# Designing a Minibinder Against a STAS/SEC14 Domain Protein

The target is a STAS/SEC14 domain-containing protein from *Paenibacillus*.

Target sequence: MMTTFFTTDSATVSWNEKAKAVHVEFNTFVHSNELREICDKAMELQQQKGAQRMISDNRKLTVISQEDQEWISTVHNQRIQDSGIKFVAIVLPEKTIGKISMKRVVASSVAFDDIKTAFESFDTVEGAEEWLNS

Starting binder sequence: NNEAFKEALKMYINGEAGSEEEYEAIVEELAKLVIKDGITKDDIKSIVKDVLEDEELQEELADDLYDELQKVIKELQQ

This is the structural model for those sequences.
């Protein structure tokens, strides 16, 4: 079901066949350099597949630095919007501190005036997949 | 009162740690301050209200942080 495209100690980028989505899974705290590399690889896979859907599985993430939150919500999200991705399913961190960081990122992302990409949050990967397939 | 705890909590919440080790060090500093200054769960709830804008998560963070700090305190005292 999942085909690994790129992996580091902190994250894995895979093709999710069930959801036809670029699937990023974070395993722990992600250093800034590594975060950018993972996001670059996710977009590389997106281009290879012509994907319109993405899952970000953040269940194991803890805090995200302020600098990285800003980069995600501006630079990376603009890239997602320009790529043709229409749906991003966010699976929320289990820890409260991670939820705080991720909610800040999502709030900033959806505040764009001309946002075309739909962002939705879920507690589980299964819920995210069901939403993408509905 | 409890200014050192408040400043460390801001670093924790705002993601000012540049590494996993720095994140863990902030948590340990918070635990040590709880021991040193006799910081209660109610104190933590009050301080969280002052530093976290997201009202939906204030109580959840205070509860989770208290539990996490109690585990770290137990380890420090052994």
């Amino acid at each position: 079901m999942m085909t690994t495209f790129f992996t580091t100690d902190s994250a894995t980028v895979s093709w999710n066949e069930k959801a036809k989505a670029v699937h990023v899974e974070f395993n722990t705290f992600v250093h800034s350099n590594e975060l950018r590399e993972i996001c670059d690889k996710a977009m590389e896979l997106q281009q290879q597949k012509g994907a319109q859907r993405m899952i970000s599985d953040n269940r194991k993430l803890t805090v995200i630095s302020q600098e990285d939150q800003e980069w995600i919500s501006t630079v990376h999200n603009q890239r997602i919007q320009d790529s043709g991705i229409k749906f991003v399913a966010i699976v929320l961190p289990e820890k409260t501190i991670g939820k705080i960081s991720m909610k800040r990122v999502v709030a900033s992302s959806v505040a764009f005036d001309d946002i075309k990409t739909a962002f939705e949050s879920f507690d589980t990967v299964e819920g995210a997949e069901e939403w993408l397939n509905s | 009162n409890n200014e050192a705890f408040k400043e460390a909590l801001k670093m924790y919440i705002n993601g000012e740690a540049g590494s996993e080790e720095e994140y863990e060090a902030i948590v340990e500093e918070l635990a040590k301050l709880v021991i040193k200054d006799g910081i209660t769960k109610d104190d933590i709830k009050s301080i969280v209200k002052d530093v976290l804008e997201d009202e939906e998560l204030q109580e959840e963070l205070a509860d989770d942080l208290y539990d996490e700090l109690q585990k770290v305190i137990k380890e420090l005292q052994q």

All structures and outcomes described here were computed by models; none has been tested at the bench.

## 1. D to E at position 64

The first variant changed D to E at position 64, in the binder's helix 4. The substitution was predicted to be helpful, and it was carried forward as the new reference. D64 had made one hydrogen bond to the target's T96. E64 kept a bond to that residue, added hydrogen bonds to the target backbone at T96 and I97, and lay against K95. The likely reason is length: glutamate carries the same negative charge as aspartate on a longer side chain, so it can reach more of the target.

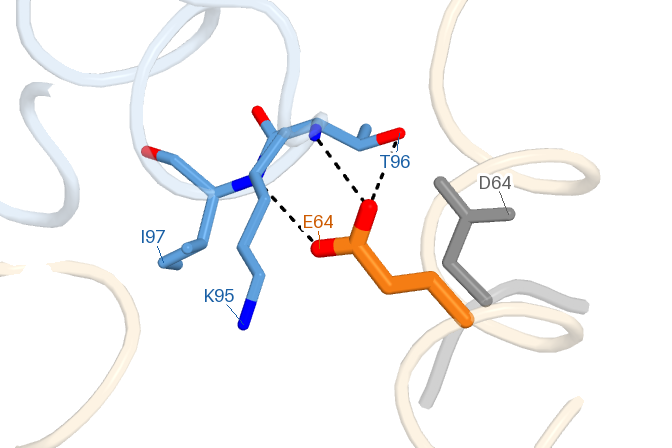
Close-up of D64E, with the old side chain in gray, the new one in orange and target residues K95, T96 and I97 in blue. Each close-up shows one of several predicted models, with close polar atoms joined by dashes; the text goes by what most predictions agree on, which may be fewer bonds.

## 2. L to A at position 61

The next variant replaced L with A at position 61, also in helix 4. Predicted affinity decreased, so E64 remained the only change in the reference. L61 had been packed against T96, I97 and I100 of the target; A61 kept only slight contact with T96 and I100. Binder residue I13 picked up contact with I97, but this did not make up for the loss. Alanine is probably too small to cover this largely nonpolar patch.

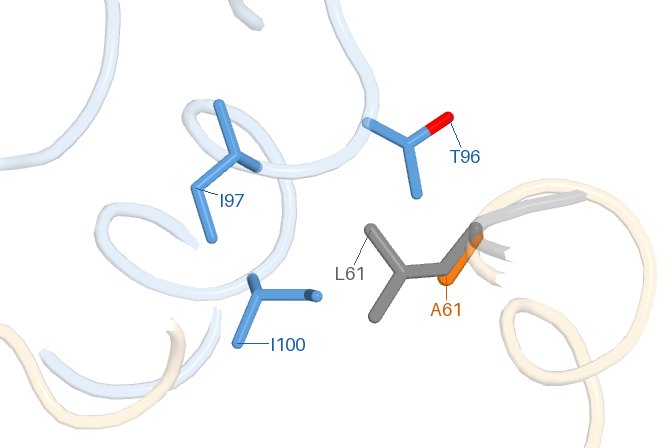
Close-up of L61A with target residues T96, I97 and I100.

## 3. L to Y at position 57

Here L became Y at position 57, one helical turn before L61. The substitution was predicted to be harmful and was dropped. This was not for want of contacts: Y57 touched the target's T96 and I100, as leucine had, and K99 as well. Elsewhere, the binder's G18 gained a backbone hydrogen bond to H31, and its D54 a salt bridge with K103. The contacts therefore do not explain the result, though tyrosine's bulk and polar hydroxyl may suit this spot less well.

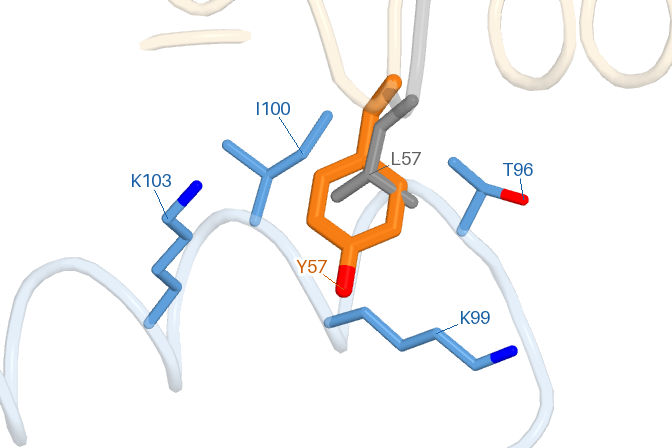
Close-up of L57Y with target residues T96, K99, I100 and K103.

## 4. E to D at position 20

In this variant, E was shortened to D at position 20 in helix 2. Predicted affinity was lower than the reference's, and E20 was retained. Both side chains rested against the target's F29, so the local contact hardly changed. The one recorded loss was distant, where L61 no longer touched I97. The shorter side chain may cover F29 less well, but the contacts give only weak support for that.

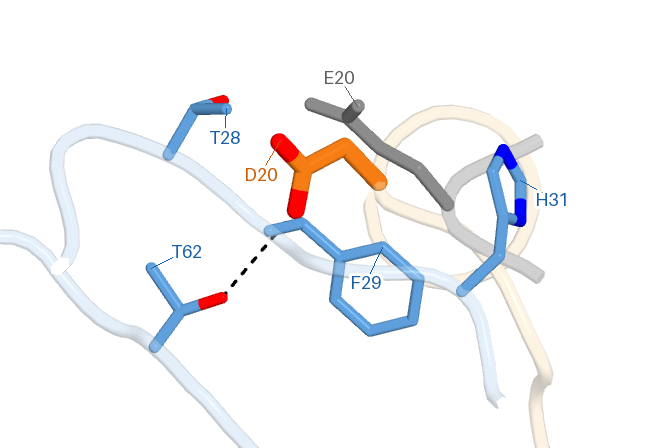
Close-up of E20D with target residues T28, F29, H31 and T62.

## 5. E to S at position 64

Position 64 was then changed from E to S. This was predicted to be harmful, and the reference stood. E64's hydrogen bonds to T96 and to the backbone of T96 and I97 all disappeared, as did its contact with K95, leaving S64 with a light touch on T96. Nearby, L57 lost contact with T96 and L61 with I97. Serine is short and uncharged, which probably leaves it unable to replace glutamate here.

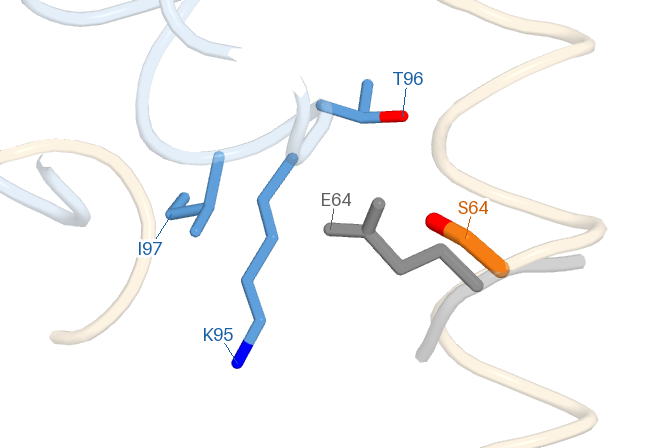
Close-up of E64S with target residues K95, T96 and I97.

## 6. G to Y at position 15

This variant put Y in place of G at position 15, in the loop after helix 1. Predicted affinity decreased sharply, and the glycine was kept. G15 had shared a backbone-to-backbone hydrogen bond with the target's Q66. Y15 lost that bond and lay against S65 instead, while E64 lost its bond to the backbone of I97. A large side chain probably cannot be fitted here without disturbing the close approach that glycine allows.

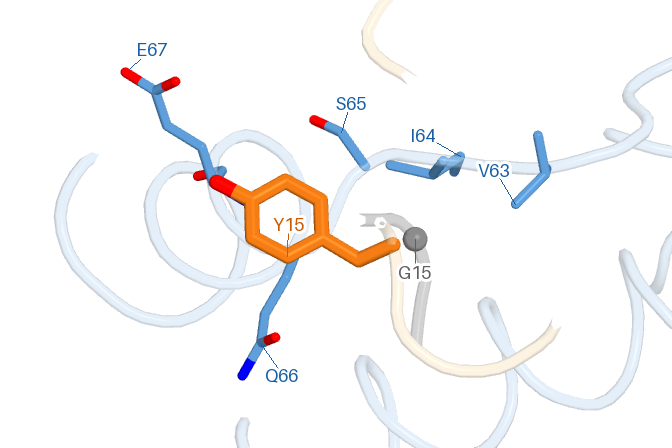
Close-up of G15Y with target residues V63, I64, S65, Q66 and E67.

## 7. Y to T at position 23

At position 23, in helix 2, Y was changed to T. The substitution was predicted to be harmless, leaving affinity about the same, and the reference kept its tyrosine. Y23 had covered the target's F29 and V63, whereas T23 reached only V63. Losing the aromatic contact with F29 thus had little predicted cost, which suggests that this edge of the interface contributes modestly.

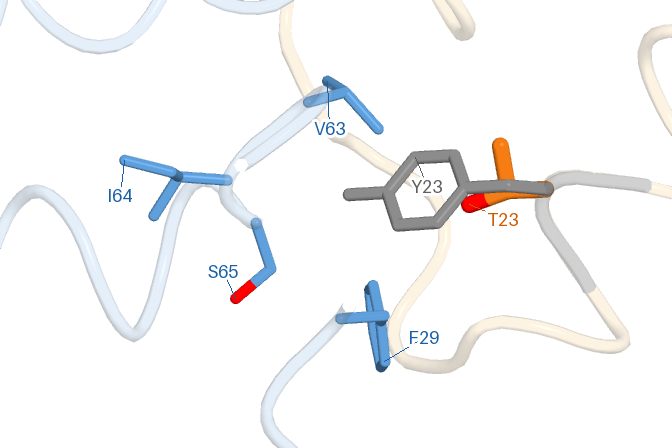
Close-up of Y23T with target residues F29, V63, I64 and S65.

## 8. L to Y at position 52

The L at position 52, in the loop before helix 4, was exchanged for Y. Predicted affinity was lower, and L52 stayed in the reference. Both residues packed against the target's I100, and the binder's N14 even gained a backbone hydrogen bond to Q66. The contact list does not account for the drop. One possibility is that the larger, more polar tyrosine is a poorer match for I100.

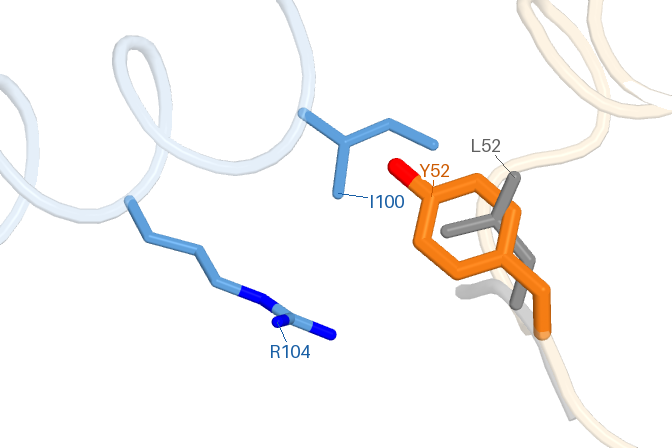
Close-up of L52Y with target residues I100 and R104.

## 9. E to N at position 64

Another variant at position 64 replaced E with N. It was predicted to be strongly harmful and was not adopted. N64 preserved the hydrogen bond to T96 but lost those to the target backbone, along with the contact with K95. L61 also lost I97, while E56 gained a salt bridge with K103. Asparagine is both shorter than glutamate and uncharged, and either difference could contribute.

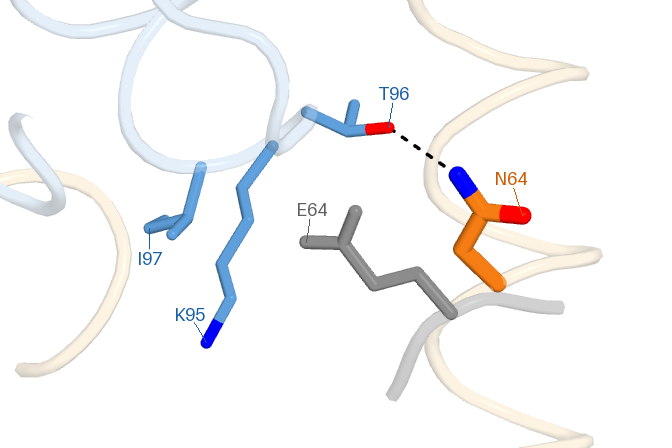
Close-up of E64N with target residues K95, T96 and I97.

## 10. E to L at position 16

Position 16, in the same loop as G15, was changed from E to L. Predicted affinity was essentially unchanged, and the reference kept E16. The glutamate had only grazed the target's Q66; the leucine lay against it more fully. At the same time, L61 lost its contact with I97. The local gain and the distant loss may have offset each other, though the contacts cannot prove it.

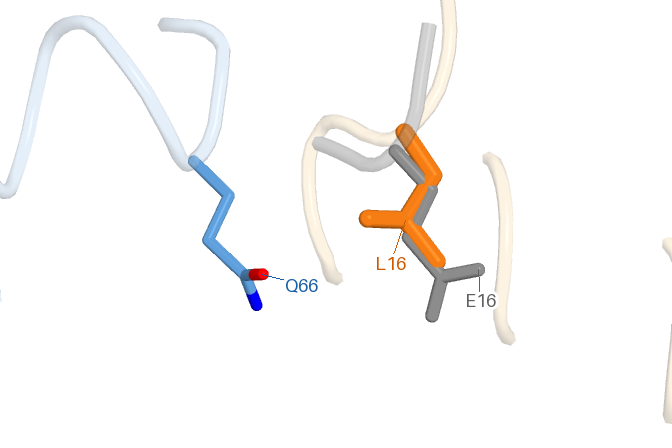
Close-up of E16L with target residue Q66.

## 11. L to G at position 52

Position 52 was tested again, this time with L changed to G. Predicted affinity decreased, and the leucine was retained. G52 had no lasting contact with the target, so the packing against I100 was gone. Losses elsewhere included N14's hydrogen bond to R104 and E64's to T96, against gains of an I13 contact with I97 and a D54 salt bridge with K103. Glycine has no side chain with which to cover I100, the simplest explanation for the decline.

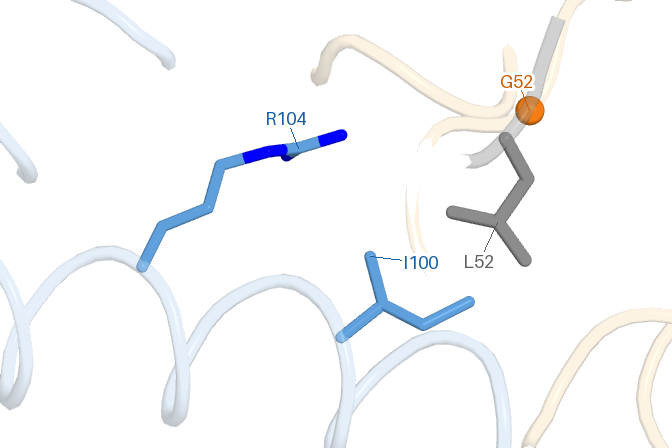
Close-up of L52G with target residues I100 and R104.

## 12. E to H at position 64

In this variant, H took the place of E at position 64. A large drop in affinity was predicted, and E64 was kept. H64 still formed a hydrogen bond to T96 but lost the bonds to the target backbone and the contact with K95; L61 also lost I97. Histidine lacks glutamate's negative charge, which probably makes it a poorer neighbor for the positively charged K95.

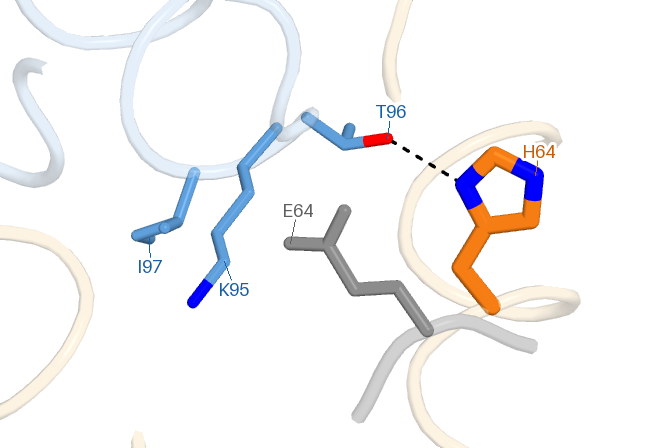
Close-up of E64H with target residues K95, T96 and I97.

## 13. E to R at position 64

The charge at position 64 was reversed by changing E to R. The variant was predicted to be harmful, and the reference did not change. R64 made no lasting contact with the target, and the whole binder settled in a different predicted position, so a residue-by-residue comparison is of limited use. Repulsion between arginine and the target's nearby K95 is a plausible contributor.

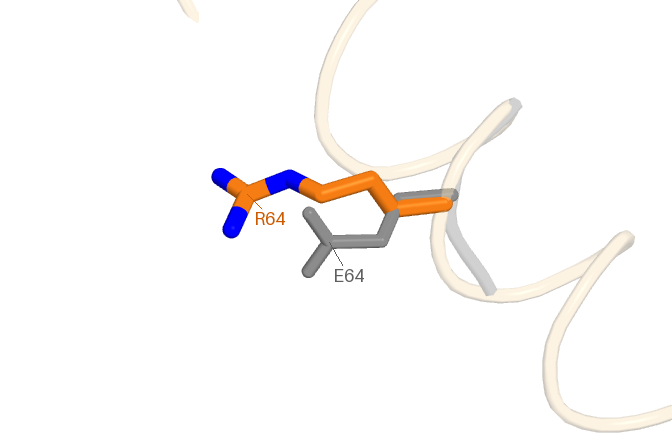
Close-up of E64R, with the old binder laid onto the new pose and no target residue close enough to be drawn.

## 14. L to K at position 61

At position 61, L was replaced with K. Predicted affinity was lower, and L61 remained. The contacts with T96, I97 and I100 were all lost, and the binder again shifted to another predicted position. A charged lysine is poorly suited to a nonpolar patch, and this surface already carries several positive target residues, including K99 and K103.

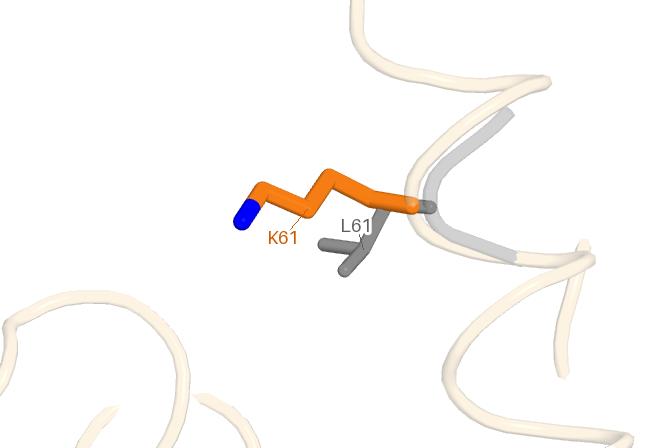
Close-up of L61K, with the old binder laid onto the new pose and no target residue close enough to be drawn.

## 15. N to T at position 14

Near the end of helix 1, N was changed to T at position 14. This was predicted to be harmful, and the asparagine was kept. N14 had formed a hydrogen bond to the target's R104; T14 lost it and lay against Q66 instead. Threonine is the shorter of the two and lacks the amide group, so it is probably less able to satisfy R104.

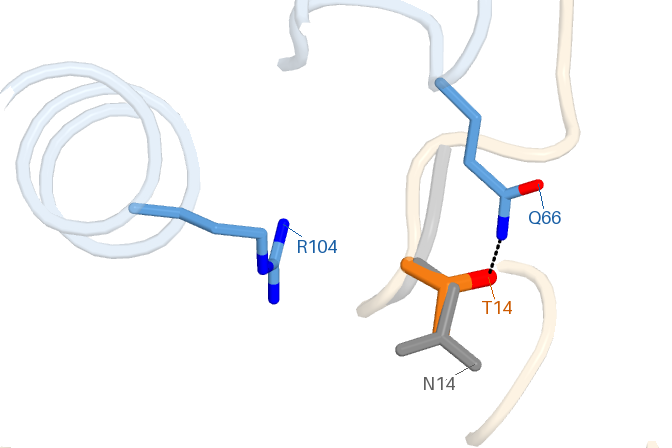
Close-up of N14T with target residues Q66 and R104.

## 16. L to F at position 57

A second aromatic variant at position 57 changed L to F. Predicted affinity decreased, and L57 was retained. F57 touched T96, K99, I100 and K103, more of the target than leucine had, and E56 gained a salt bridge with K103. Extra contacts again failed to bring a predicted benefit. As phenylalanine has no hydroxyl, bulk is the more likely problem with both aromatics.

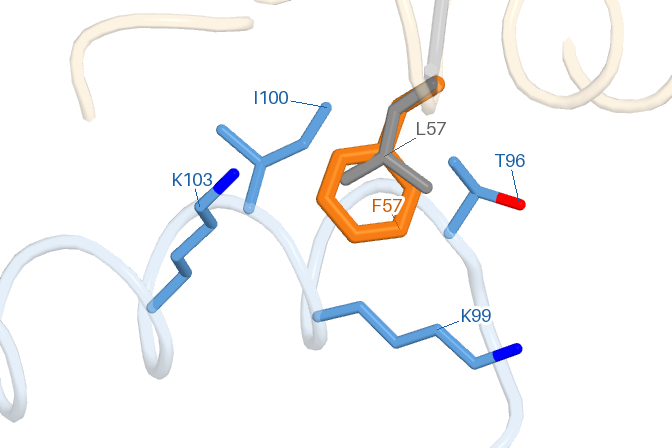
Close-up of L57F with target residues T96, K99, I100 and K103.

## 17. I to F at position 47

This variant changed I to F at position 47 in helix 3, away from the interface. Predicted affinity increased, and F47 joined E64 in the reference. Neither I47 nor F47 had a lasting contact with the target, and no other contact changed. The interface therefore offers no explanation; an effect within the binder itself is possible but not shown.

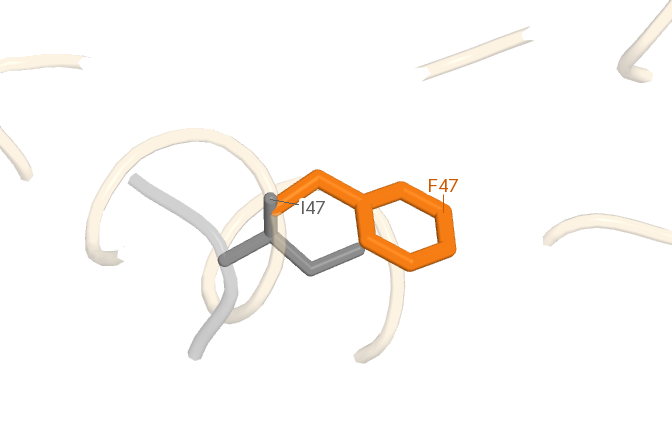
Close-up of I47F, with no target residue close enough to be drawn.

## 18. E to D at position 64

With F47 in place, position 64 was returned from E to D. The substitution was predicted to be strongly harmful, and E64 was kept. D64 held its hydrogen bond to T96 but lost the bonds to the backbone of T96 and I97 and the contact with K95. Since aspartate is also negatively charged, the shorter side chain is the likely cause.

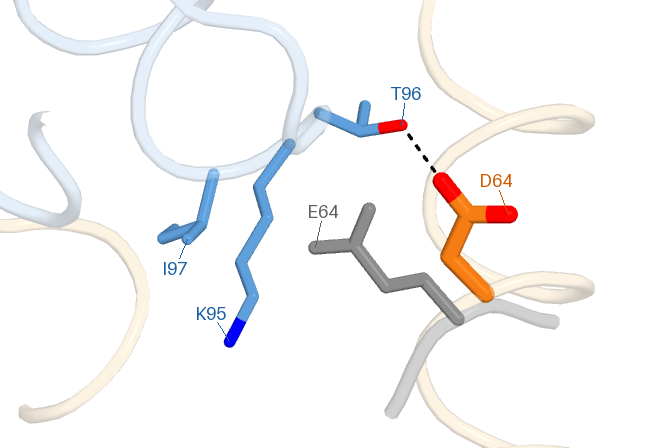
Close-up of E64D with target residues K95, T96 and I97.

## The final design

The overall best design carried two substitutions, D64E and I47F, and its predicted affinity was far higher than the starting design's.

Final binder sequence: NNEAFKEALKMYINGEAGSEEEYEAIVEELAKLVIKDGITKDDIKSFVKDVLEDEELQEELADELYDELQKVIKELQQ

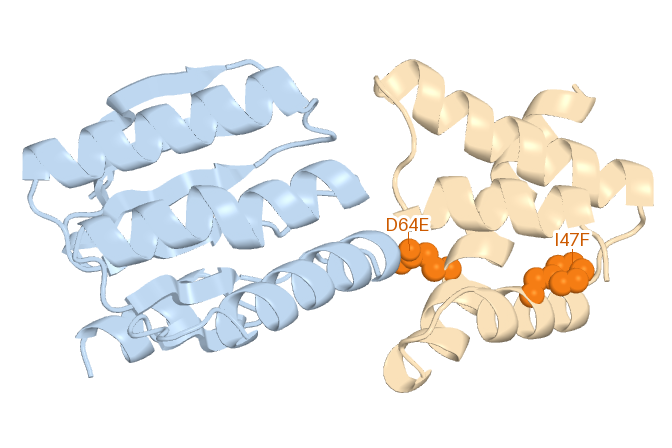
The whole final complex, with the target in pale blue, the binder in pale orange and the side chains that differ from the start as orange spheres.

## What this target wants from a binder

The predictions favor a helix 4 that combines nonpolar packing with one well-placed acid. Position 64 gave the clearest lesson: glutamate was preferred to aspartate, serine, asparagine, histidine and arginine. Both length and negative charge seem to matter beside K95, T96 and I97, and keeping the T96 hydrogen bond alone was not enough.

Leucine was favored at positions 52, 57 and 61, which face the area around T96 and I100. Small replacements lost cover at 52 and 61, lysine failed at 61, and aromatics did worse at 52 and 57 despite keeping or adding contacts. A longer contact list is therefore no guarantee of better predicted affinity.

Near Q66 and R104, the predictions favor glycine at position 15 and asparagine at 14; a bulky residue at 15 is best avoided. Glutamate was preferred to aspartate at 20, for reasons that remain unclear. Positions 16 and 23 look more tolerant, as one quite different residue at each was predicted to be harmless. Y12, E53 and E60 also touch the target in the final model, but they were never varied, so their importance is untested.

Finally, phenylalanine at position 47 was favored without touching the target, a reminder that residues outside the interface can also be worth varying.